The surface this binder covers on the endoribonuclease YbeY from Asticcacaulis spans a helix bearing leucine, glutamine and tyrosine, the face of a neighboring sheet with both acidic and hydrophobic side chains, and a proline-containing loop. The binder is a 76-residue helical minibinder. All structures and binding outcomes here come from computer prediction, and none has been tested at the bench.

Target sequence: MESPVLVDIEVEHEDWLDVLPEAPHLIQTAIEATFAHLETSQQADIVVLLTDDAEMKDLNKQYRQKNAPTNVLSFPAPKIAGVTDIAHLGDMALGLETCVREAKEQNKTLANHVTHLSIHGALHLLGYDHMVETEAQEMEDLERDVLKSLNIADPYLTDET

Starting binder: QAPPDEDLTIEQRKEYNQARLKVIGRLLREYDPEAYERVKRLIDKVSDEESVALVNAARLRARARALEAKREREAQ

Folding the sequences together gives this model.
């Protein structure tokens, strides 16, 4: 079945492929699964930049006015008055070192953590947010559902099954 | 991660536009380098709405060229 979303993975930091060679496939699968779960048929293009903490720090400062690295950033396309059928929803960036550290700290595989963060970023591009508790719970529930469809354990619980 | 607040200063908006361009820059440089250079030159000199249109148009064209290149490789 052909997905309505096209994902273009741009590896800026080559260590991504050394540490997690399947990352491009995992990210594409995660984003496609998110779109499939929400049953959206709108065609969309997404660029995912795979980079490092130094670049994520610069991007986070530029985009969020925070001078610190972060795991994932989503750059939703700004709305343009009178344009309703735009295929471009936005783009994402992931930082390797923070993703590796967090996976270790949370006792997850890097593959599962990157998959979860990709779902999280895609939901942001689709207009979801977590500024208040009710929105955060809705977003987390969607993340759990998409991860379950990929046979990945709930990231908000520790489970050894 | 919410999008930038509408109350951003002019300097913050410039930084936001530069971050967007950086994220997609490899795609643009590879498949539409003339658009990449045009967007770099103009992105901070036009209105926010115009800068969004410039980035979106360049991205769509570069994506179309990337798809054409993929189809060409698969046909060989």
């Amino acid at each position: 079945m052909e997905s309505p979303v096209l994902v273009d993975i741009e590896v800026e930091h080559e260590d991504w492929l050394d540490v997690l060679p399947e990352a491009p496939h995992l990210i594409q699968t995660a984003i496609e699964a998110t779109f499939a779960h929400l049953e959206t048929s709108q065609q969309a293009d997404i660029v995912v930049l795979l980079t490092d903490d130094a670049e994520m720090k610069d991007l986070n400062k530029q985009y969020r006015q925070k001078n610190a690295p972060t795991n994932v950033l989503s750059f939703p396309a700004p709305k343009i008055a009178g344009v309703t059928d735009i295929a471009h929803l936005g783009d994402m960036a992931l930082g390797l070192e923070t993703c590796v550290r967090e996976a270790k700290e949370q006792n997850k595989t890097l593959a599962n953590h990157v998959t979860h963060l990709s779902i999280h970023g895609a939901l942001h591009l689709l207009g979801y947010d977590h500024m208040v508790e009710t929105e955060a719970q809705e977003m987390e529930d969607l993340e759990r559902d998409v991860l379950k469809s990929l046979n990945i354990a709930d990231p908000y619980l520790t489970d050894e099954t | 991660q919410a999008p930038p607040d509408e109350d951003l200063t002019i300097e913050q908006r410039k930084e936001y536009n530069q971050a967007r361009l950086k994220v997609i820059g490899r795609l643009l440089r590879e498949y539409d380098p003339e658009a990449y250079e045009r967007v770099k030159r103009l992105i901070d000199k036009v209105s926010d709405e115009e800068s969004v249109a410039l980035v979106n148009a360049a991205r769509l064209r570069a994506r179309a060229r990337a798809l054409e290149a993929k189809r060409e490789r698969e046909a060989q």

Mutations are always in the binder, and each mutant is built from and compared with the current lead, initially the starting design.

In L27N/E49I, the replaced Leu27 of helix 1 grazes the target's Asp8, Glu10 and Val47, and Glu49 of helix 3 grazes its Ile80 and Ala81. What is the predicted binding consequence? Decline. The mutant cannot be placed reliably on the target. A polar residue may suit position 27 poorly, but either mutation could be responsible.

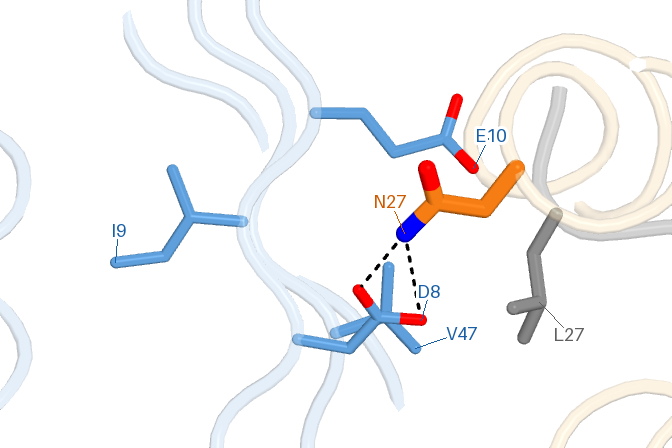
L27N beside the target's Asp8, Glu10 and Val47, with the old side chain gray, the new one orange and target residues blue. Throughout, dashed lines are the polar contacts of just the one model drawn; only those that persist from model to model count as bonds in the text.

Y16R replaces a helix 1 tyrosine that rests against the target's Tyr63 and Pro78 and hydrogen-bonds to its Pro76 backbone. Is weaker binding predicted? No, much better binding is predicted, and this mutant becomes the current lead. Arg16 lies along the target's Tyr63 and hydrogen-bonds to its backbone, while the binder's Ala2 and Ala19 also reach that tyrosine. A flexible side chain with a hydrogen-bonding tip probably lets the binder settle more closely around the ring.

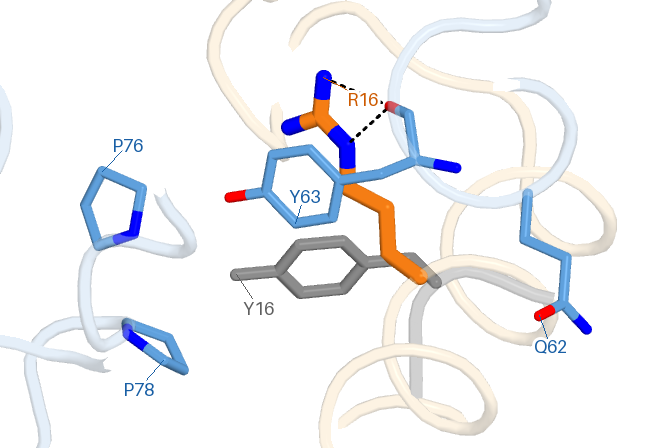
Y16R with the target's Gln62, Tyr63, Pro76 and Pro78.

R16S/R20E removes that arginine along with the binder's Arg20, which now hydrogen-bonds to the target's Tyr63 and Pro76 backbone and touches its Pro78. Is predicted binding lost? Yes, it falls sharply, and no dependable pose emerges. Serine is short and glutamate cannot donate hydrogen bonds, so the pair probably forfeits both grips on Tyr63.

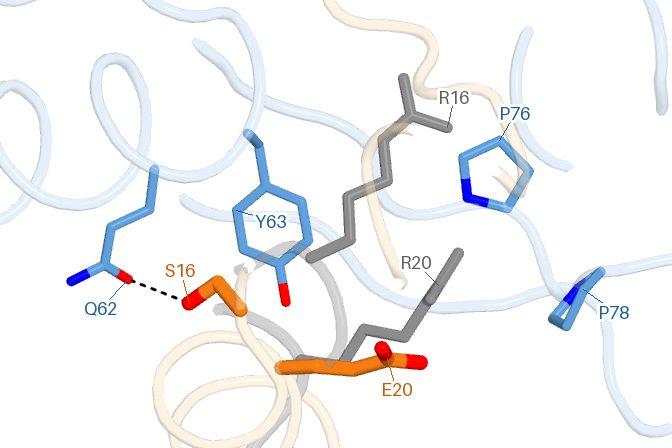
R16S/R20E near the target's Tyr63, Pro76 and Pro78.

A19Y/R63I changes Ala19, which sits against the target's Tyr63, and Arg63 of helix 3, which forms salt bridges with the target's Asp8 and Asp45. Is modelled binding impaired? Yes, severely, and the binder's placement becomes uncertain. Crowding at position 19, loss of charge pairing at 63, or both could account for this.

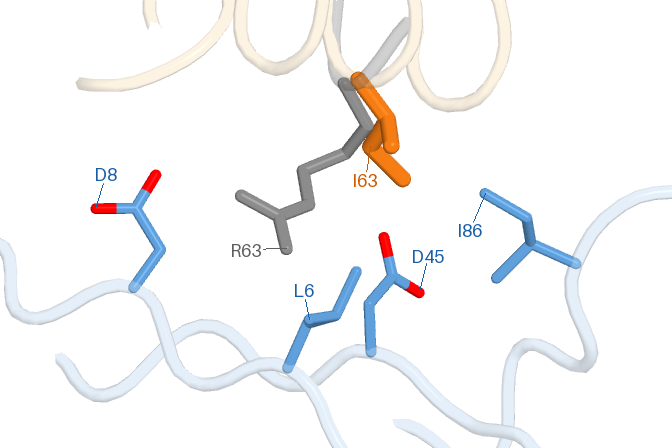
R63I, superposed on the current lead's pose, with the target's Asp8 and Asp45.

Q12E puts a charge on a helix 1 residue that touches the target's Gln65. Which word describes the predicted effect on binding? None. Glu12 only brushes the target's Gln62 and Gln65, suggesting that the original contact contributes little. The current lead stays.

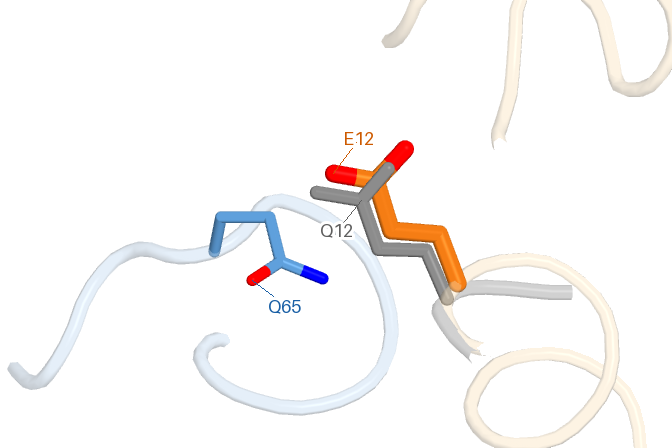
Q12E beside the target's Gln65.

E15Y replaces a helix 1 glutamate that contacts and hydrogen-bonds to the target's Gln62. Should this mutant be expected to bind less well? Yes, much weaker binding is predicted. Tyr15 touches Gln62 without the hydrogen bond, and the binder's Lys22 trades its own bond to Gln62 for a salt bridge with the target's Glu55. Those two lost bonds may matter in this lead's pose.

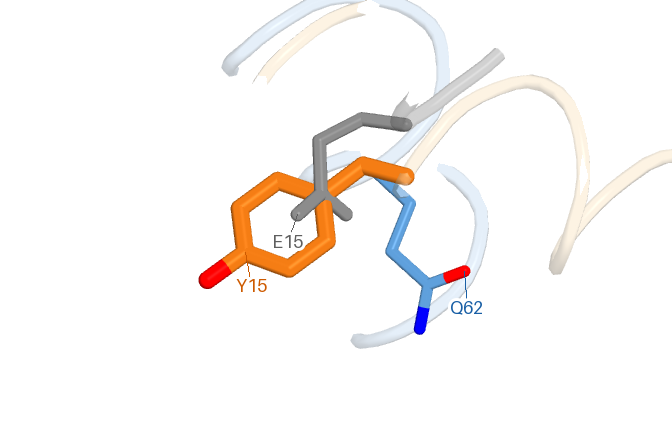
E15Y beside the target's Gln62.

A19W/L60I alters Ala19, next to the target's Tyr63, and Leu60 of helix 3, which has no consistent contact. Does the prediction show a loss of binding? Yes, a large one. Trp19 reaches the target's Leu49, Leu59, Phe75 and Asp91 and hydrogen-bonds to its Glu55, while Ile60 meets its Thr84. However, the binder shifts and its Arg16 loses the bond to the target's Tyr63 backbone. The bulky ring plausibly gains its contacts by displacing better ones, though L60I may contribute.

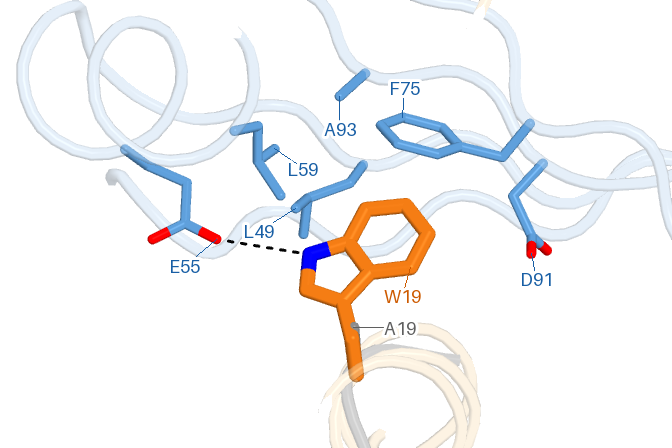
A19W, with the two poses superposed, among the target's Leu49, Glu55, Leu59, Phe75 and Asp91.

L27K/R63K places lysines at Leu27, lightly touching the target's Asp8, Glu10 and Val47, and at Arg63, paired with its Asp8 and Asp45. Is computed binding impaired? Yes, badly. Lys27 forms salt bridges with Asp8 and Glu10, and Lys63 keeps only the one to Asp45. Meanwhile the binder's Arg16 loses its backbone hydrogen bond and its Arg20 leaves the target's Pro78. The new charge pairs apparently cannot make up for these losses.

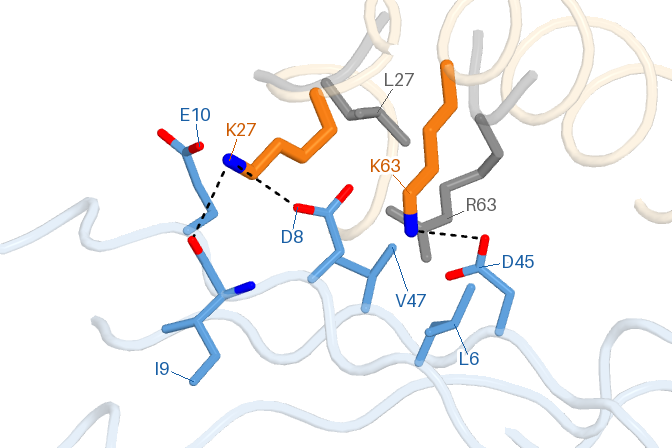
L27K/R63K facing the target's Asp8, Glu10, Asp45 and Val47.

L27Q changes only that leucine at the edge of the target's Asp8, Glu10 and Val47. What happens to predicted binding? Decline. The drop is steep and leaves no trustworthy pose. All three polar replacements here appear in poorer mutants, so leucine may shield the target's Val47 or support the binder's own fold, although its slight contacts do not establish either.

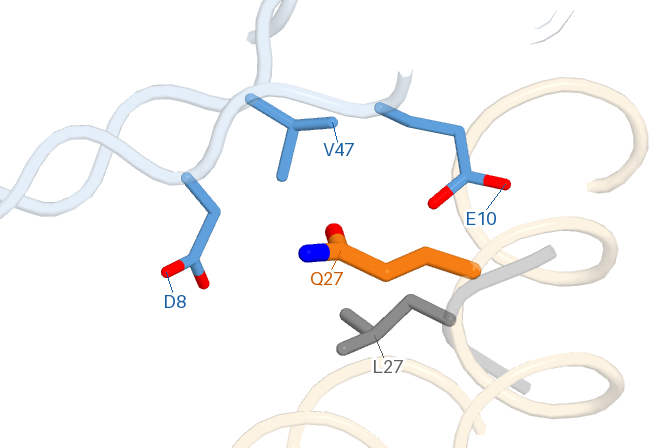
L27Q near the target's Asp8, Glu10 and Val47.

D5Y/R16P replaces Asp5, which skims the target's Pro78 from the binder's N-terminal loop, and Arg16, bonded to the target's Tyr63 backbone. Is poorer binding predicted? Yes, far poorer, with no convincing placement. Proline cannot reproduce arginine's hydrogen bond and tends to disrupt helices, making it the likelier cause, but D5Y is not tested alone.

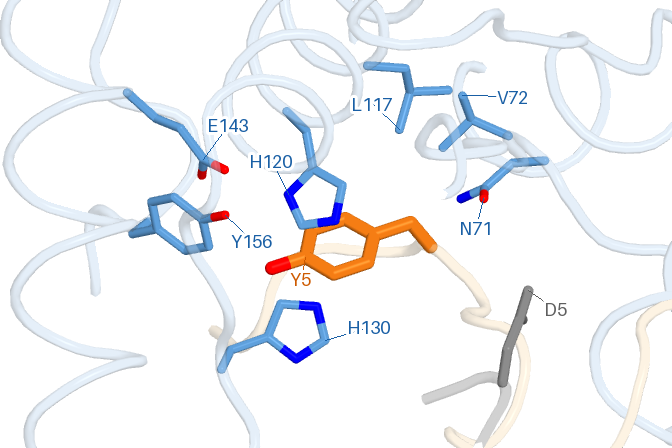
D5Y, superposed on the current lead's pose, with the target's Asn71, Val72, His120 and His130.

Q12E/A53E changes Gln12, which touches the target's Gln65, and Ala53 of helix 3, which makes no regular contact. Is predicted binding lost? No, it is gained, and both mutations pass into the current lead. Glu12 has no lasting contact, but Glu53 lies against the target's Ile80. The binder's Asn56 gains a hydrogen bond to the target's His88, and its Arg29 a salt bridge to the target's Glu12. Since Q12E alone is neutral, the longer side chain at 53 probably supplies the benefit.

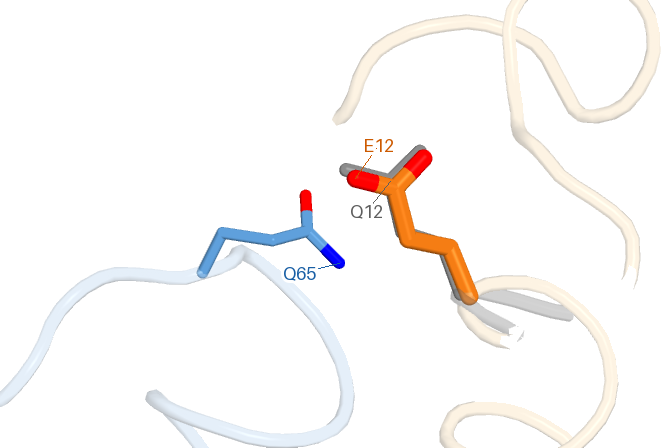
Q12E with the target's Gln65.

A2Y enlarges an N-terminal loop residue touching the target's Tyr63 and Arg64. Is modelled binding impaired? No, it is preserved, and the current lead is unchanged. Tyr2 adds contacts with the target's Ser74 and Pro76, including a hydrogen bond to the Ser74 backbone. These may be offset as the binder's Ala19 leaves the target's Tyr63 and its Arg29 loses the new salt bridge.

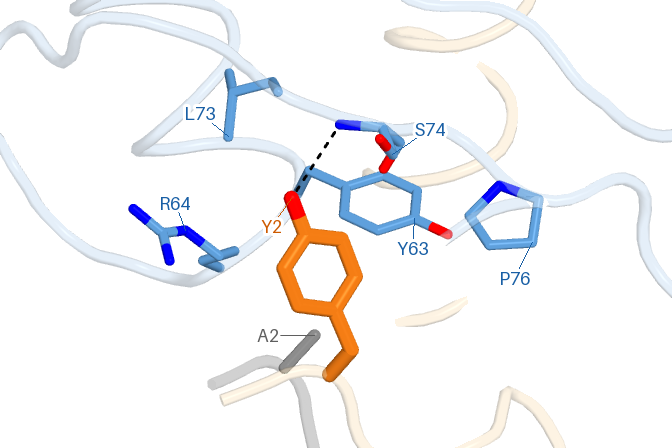
A2Y among the target's Tyr63, Arg64, Ser74 and Pro76.

R59M/R61N removes two helix 3 arginines: Arg59 forms salt bridges with the target's Asp45 and Asp91 and hydrogen-bonds to its His88, while Arg61 has no regular partner. Which word sums up the predicted change in binding? Improvement. Both mutations join the current lead, although neither new residue holds a steady contact. The binder's Asn56 now meets the target's Pro78, its Leu60 meets Ile80 and His88, and its Arg63 occupies Arg59's former site, while its Glu15 largely withdraws from the target's Gln62. Helix 3 seems to find a better seat, but neither mutation can be credited alone.

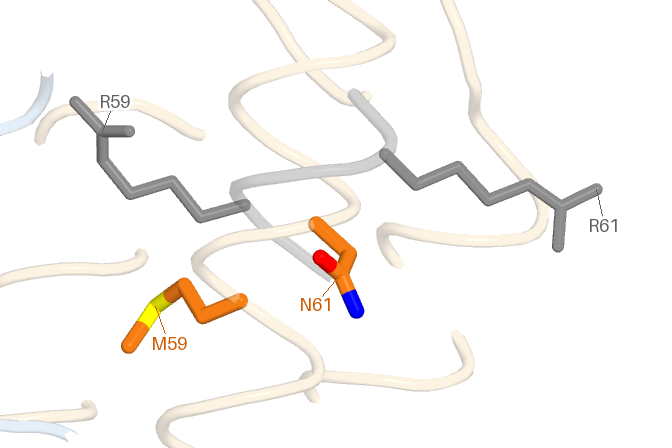
R59M/R61N, with the two poses superposed and no target residue near enough to draw.

R16Y/R63L replaces Arg16, on the target's Tyr63, and Arg63, now hydrogen-bonded to the target's His88 and Asp45 backbone and paired with its Asp91. Is weaker binding predicted for this pair? Yes, much weaker. Tyr16 touches the target's Tyr63 and Phe75 and bonds to its Pro76 backbone, a bond the binder's Arg20 loses. Leu63 retains only a contact with His88. Tyrosine may compete with Arg20, while leucine cannot sustain the polar network.

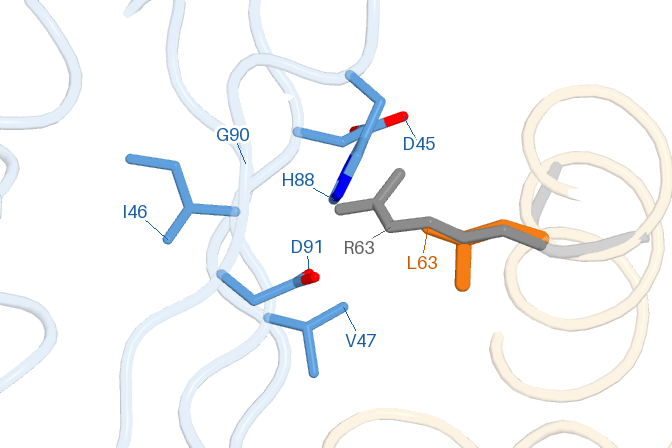
R63L with the target's Asp45, Val47, His88 and Asp91.

E6G/N17K changes Glu6 in the N-terminal loop and Asn17 in helix 1, which lightly touch the target's Lys79 and Pro78, respectively. Is binding lost in the prediction? Yes, it declines greatly. Neither new residue keeps a contact, the binder's Arg20 loses its hydrogen bond to the target's Tyr63 and its contact with Pro78, and its Gln18 loses a bond to the target's Gln62. The faint original contacts do not explain so large an effect.

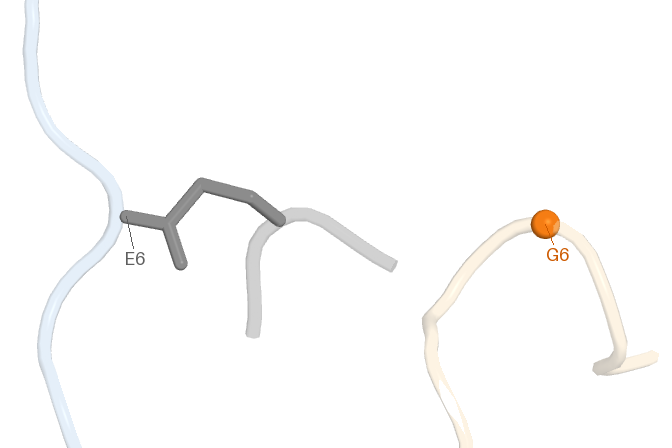
E6G, with the two poses superposed and no target residue within drawing range.

E15F/I24V alters two helix 1 residues: Glu15, now only brushing the target's Gln62, and Ile24, resting on its Val47. Is computed binding impaired? No, it is about the same, so the current lead stands. Phe15 lies against Gln62, and Val24 keeps the hydrophobic contact with Val47. Unlike in E15Y, position 15 has no hydrogen bond to lose, which may be why a ring is tolerated.

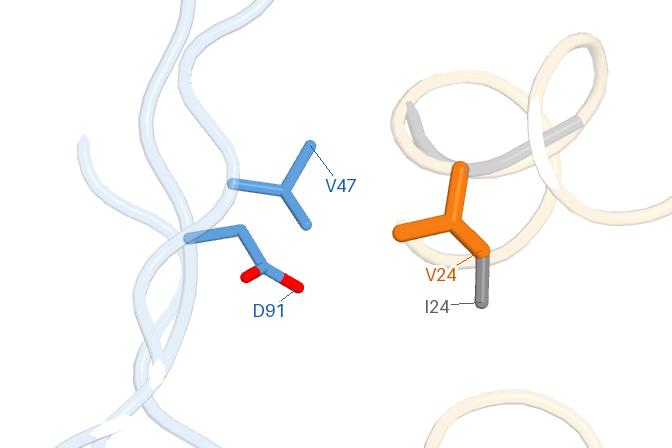
I24V beside the target's Val47 and Asp91.

Q18E/R26H changes Gln18 and Arg26 of helix 1, hydrogen-bonded to the target's Gln62 and Val11 backbone, respectively. What verdict gives the predicted effect on binding? None. Glu18 keeps the bond to Gln62 and the binder's Glu15 adds another, while His26 merely grazes the target's Glu10. The Val11 bond appears dispensable or compensated, and neither mutation is kept.

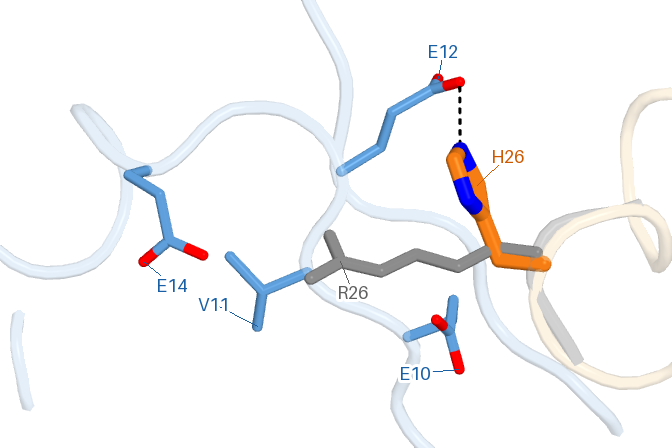
R26H near the target's Glu10, Val11 and Glu12.

L67I reshapes a helix 3 residue lying against the target's Asp8, Asp45 and Val47. Is this mutant predicted to bind less well? No, comparable binding is expected, and the current lead stays. Ile67 touches the same residues more lightly, suggesting that a snug fit is not critical here.

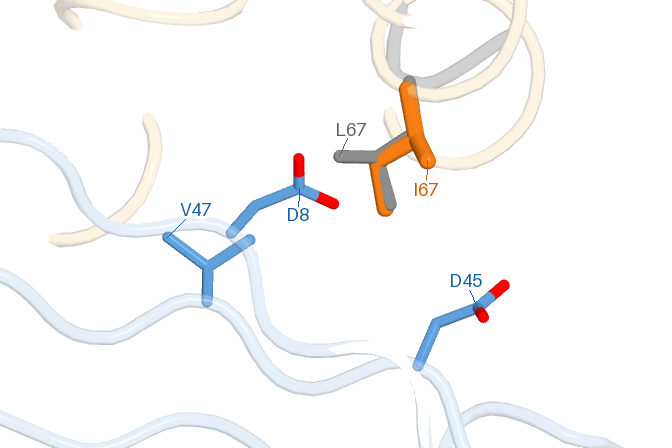
L67I with the target's Asp8, Asp45 and Val47.

Q1H changes the binder's first residue, which touches the target's Asp129 and Met131. Is predicted binding lost? No, it is preserved without being bettered. His1 keeps the Met131 contact and hydrogen-bonds to the target's Arg64 and, through its backbone, to Asp129. Bonds at an exposed chain end may add little, and the mutation is not kept.

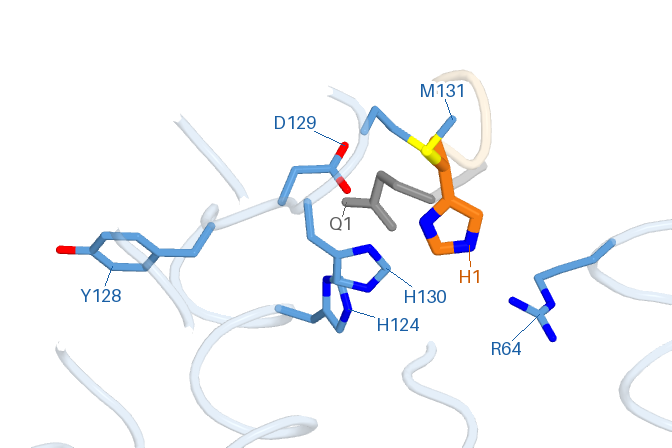
Q1H with the target's Arg64, Asp129 and Met131.

The best design overall carries Q12E/Y16R/A53E/R59M/R61N. It is predicted to bind far better than the starting design, with a confidently modelled interface.

Final binder: QAPPDEDLTIEERKERNQARLKVIGRLLREYDPEAYERVKRLIDKVSDEESVELVNAAMLNARARALEAKREREAQ

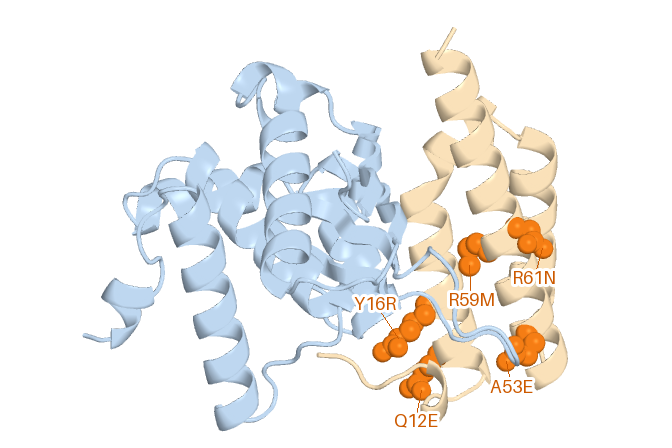
The final complex, with the target pale blue, the binder pale orange and the side chains that differ from the start as orange spheres.

The predictions favor a binder that surrounds the target's Tyr63 with arginines at positions 16 and 20 and a small residue at 19. Along the rest of helix 1, the binder's Gln18 and Lys22 hydrogen-bond to the target's Gln62, and its hydrophobic Val23 and Ile24 cover the target's Leu59, Phe75 and Val47. Leucine is favored at 27 despite its light contact. On helix 3, the preferred arrangement has the binder's Asn56 and Leu60 against the target's Ile80 loop and its Arg63 engaging Asp45, His88 and Asp91, with its Lys70 and Arg71 pairing with the sheet's acidic residues.

The predictions discourage polar residues at 27 and, on the evidence of double mutants, large rings at 19, replacement of arginines 16, 20 or 63, and the E6G/N17K pair. Position 15 depends on the pose, while positions 1, 2, 12 and 67 tolerate the changes tried. Extra contacts alone do not improve predicted binding, and the mutants that gain them while loosening the hold on the target's Tyr63 backbone fare much worse.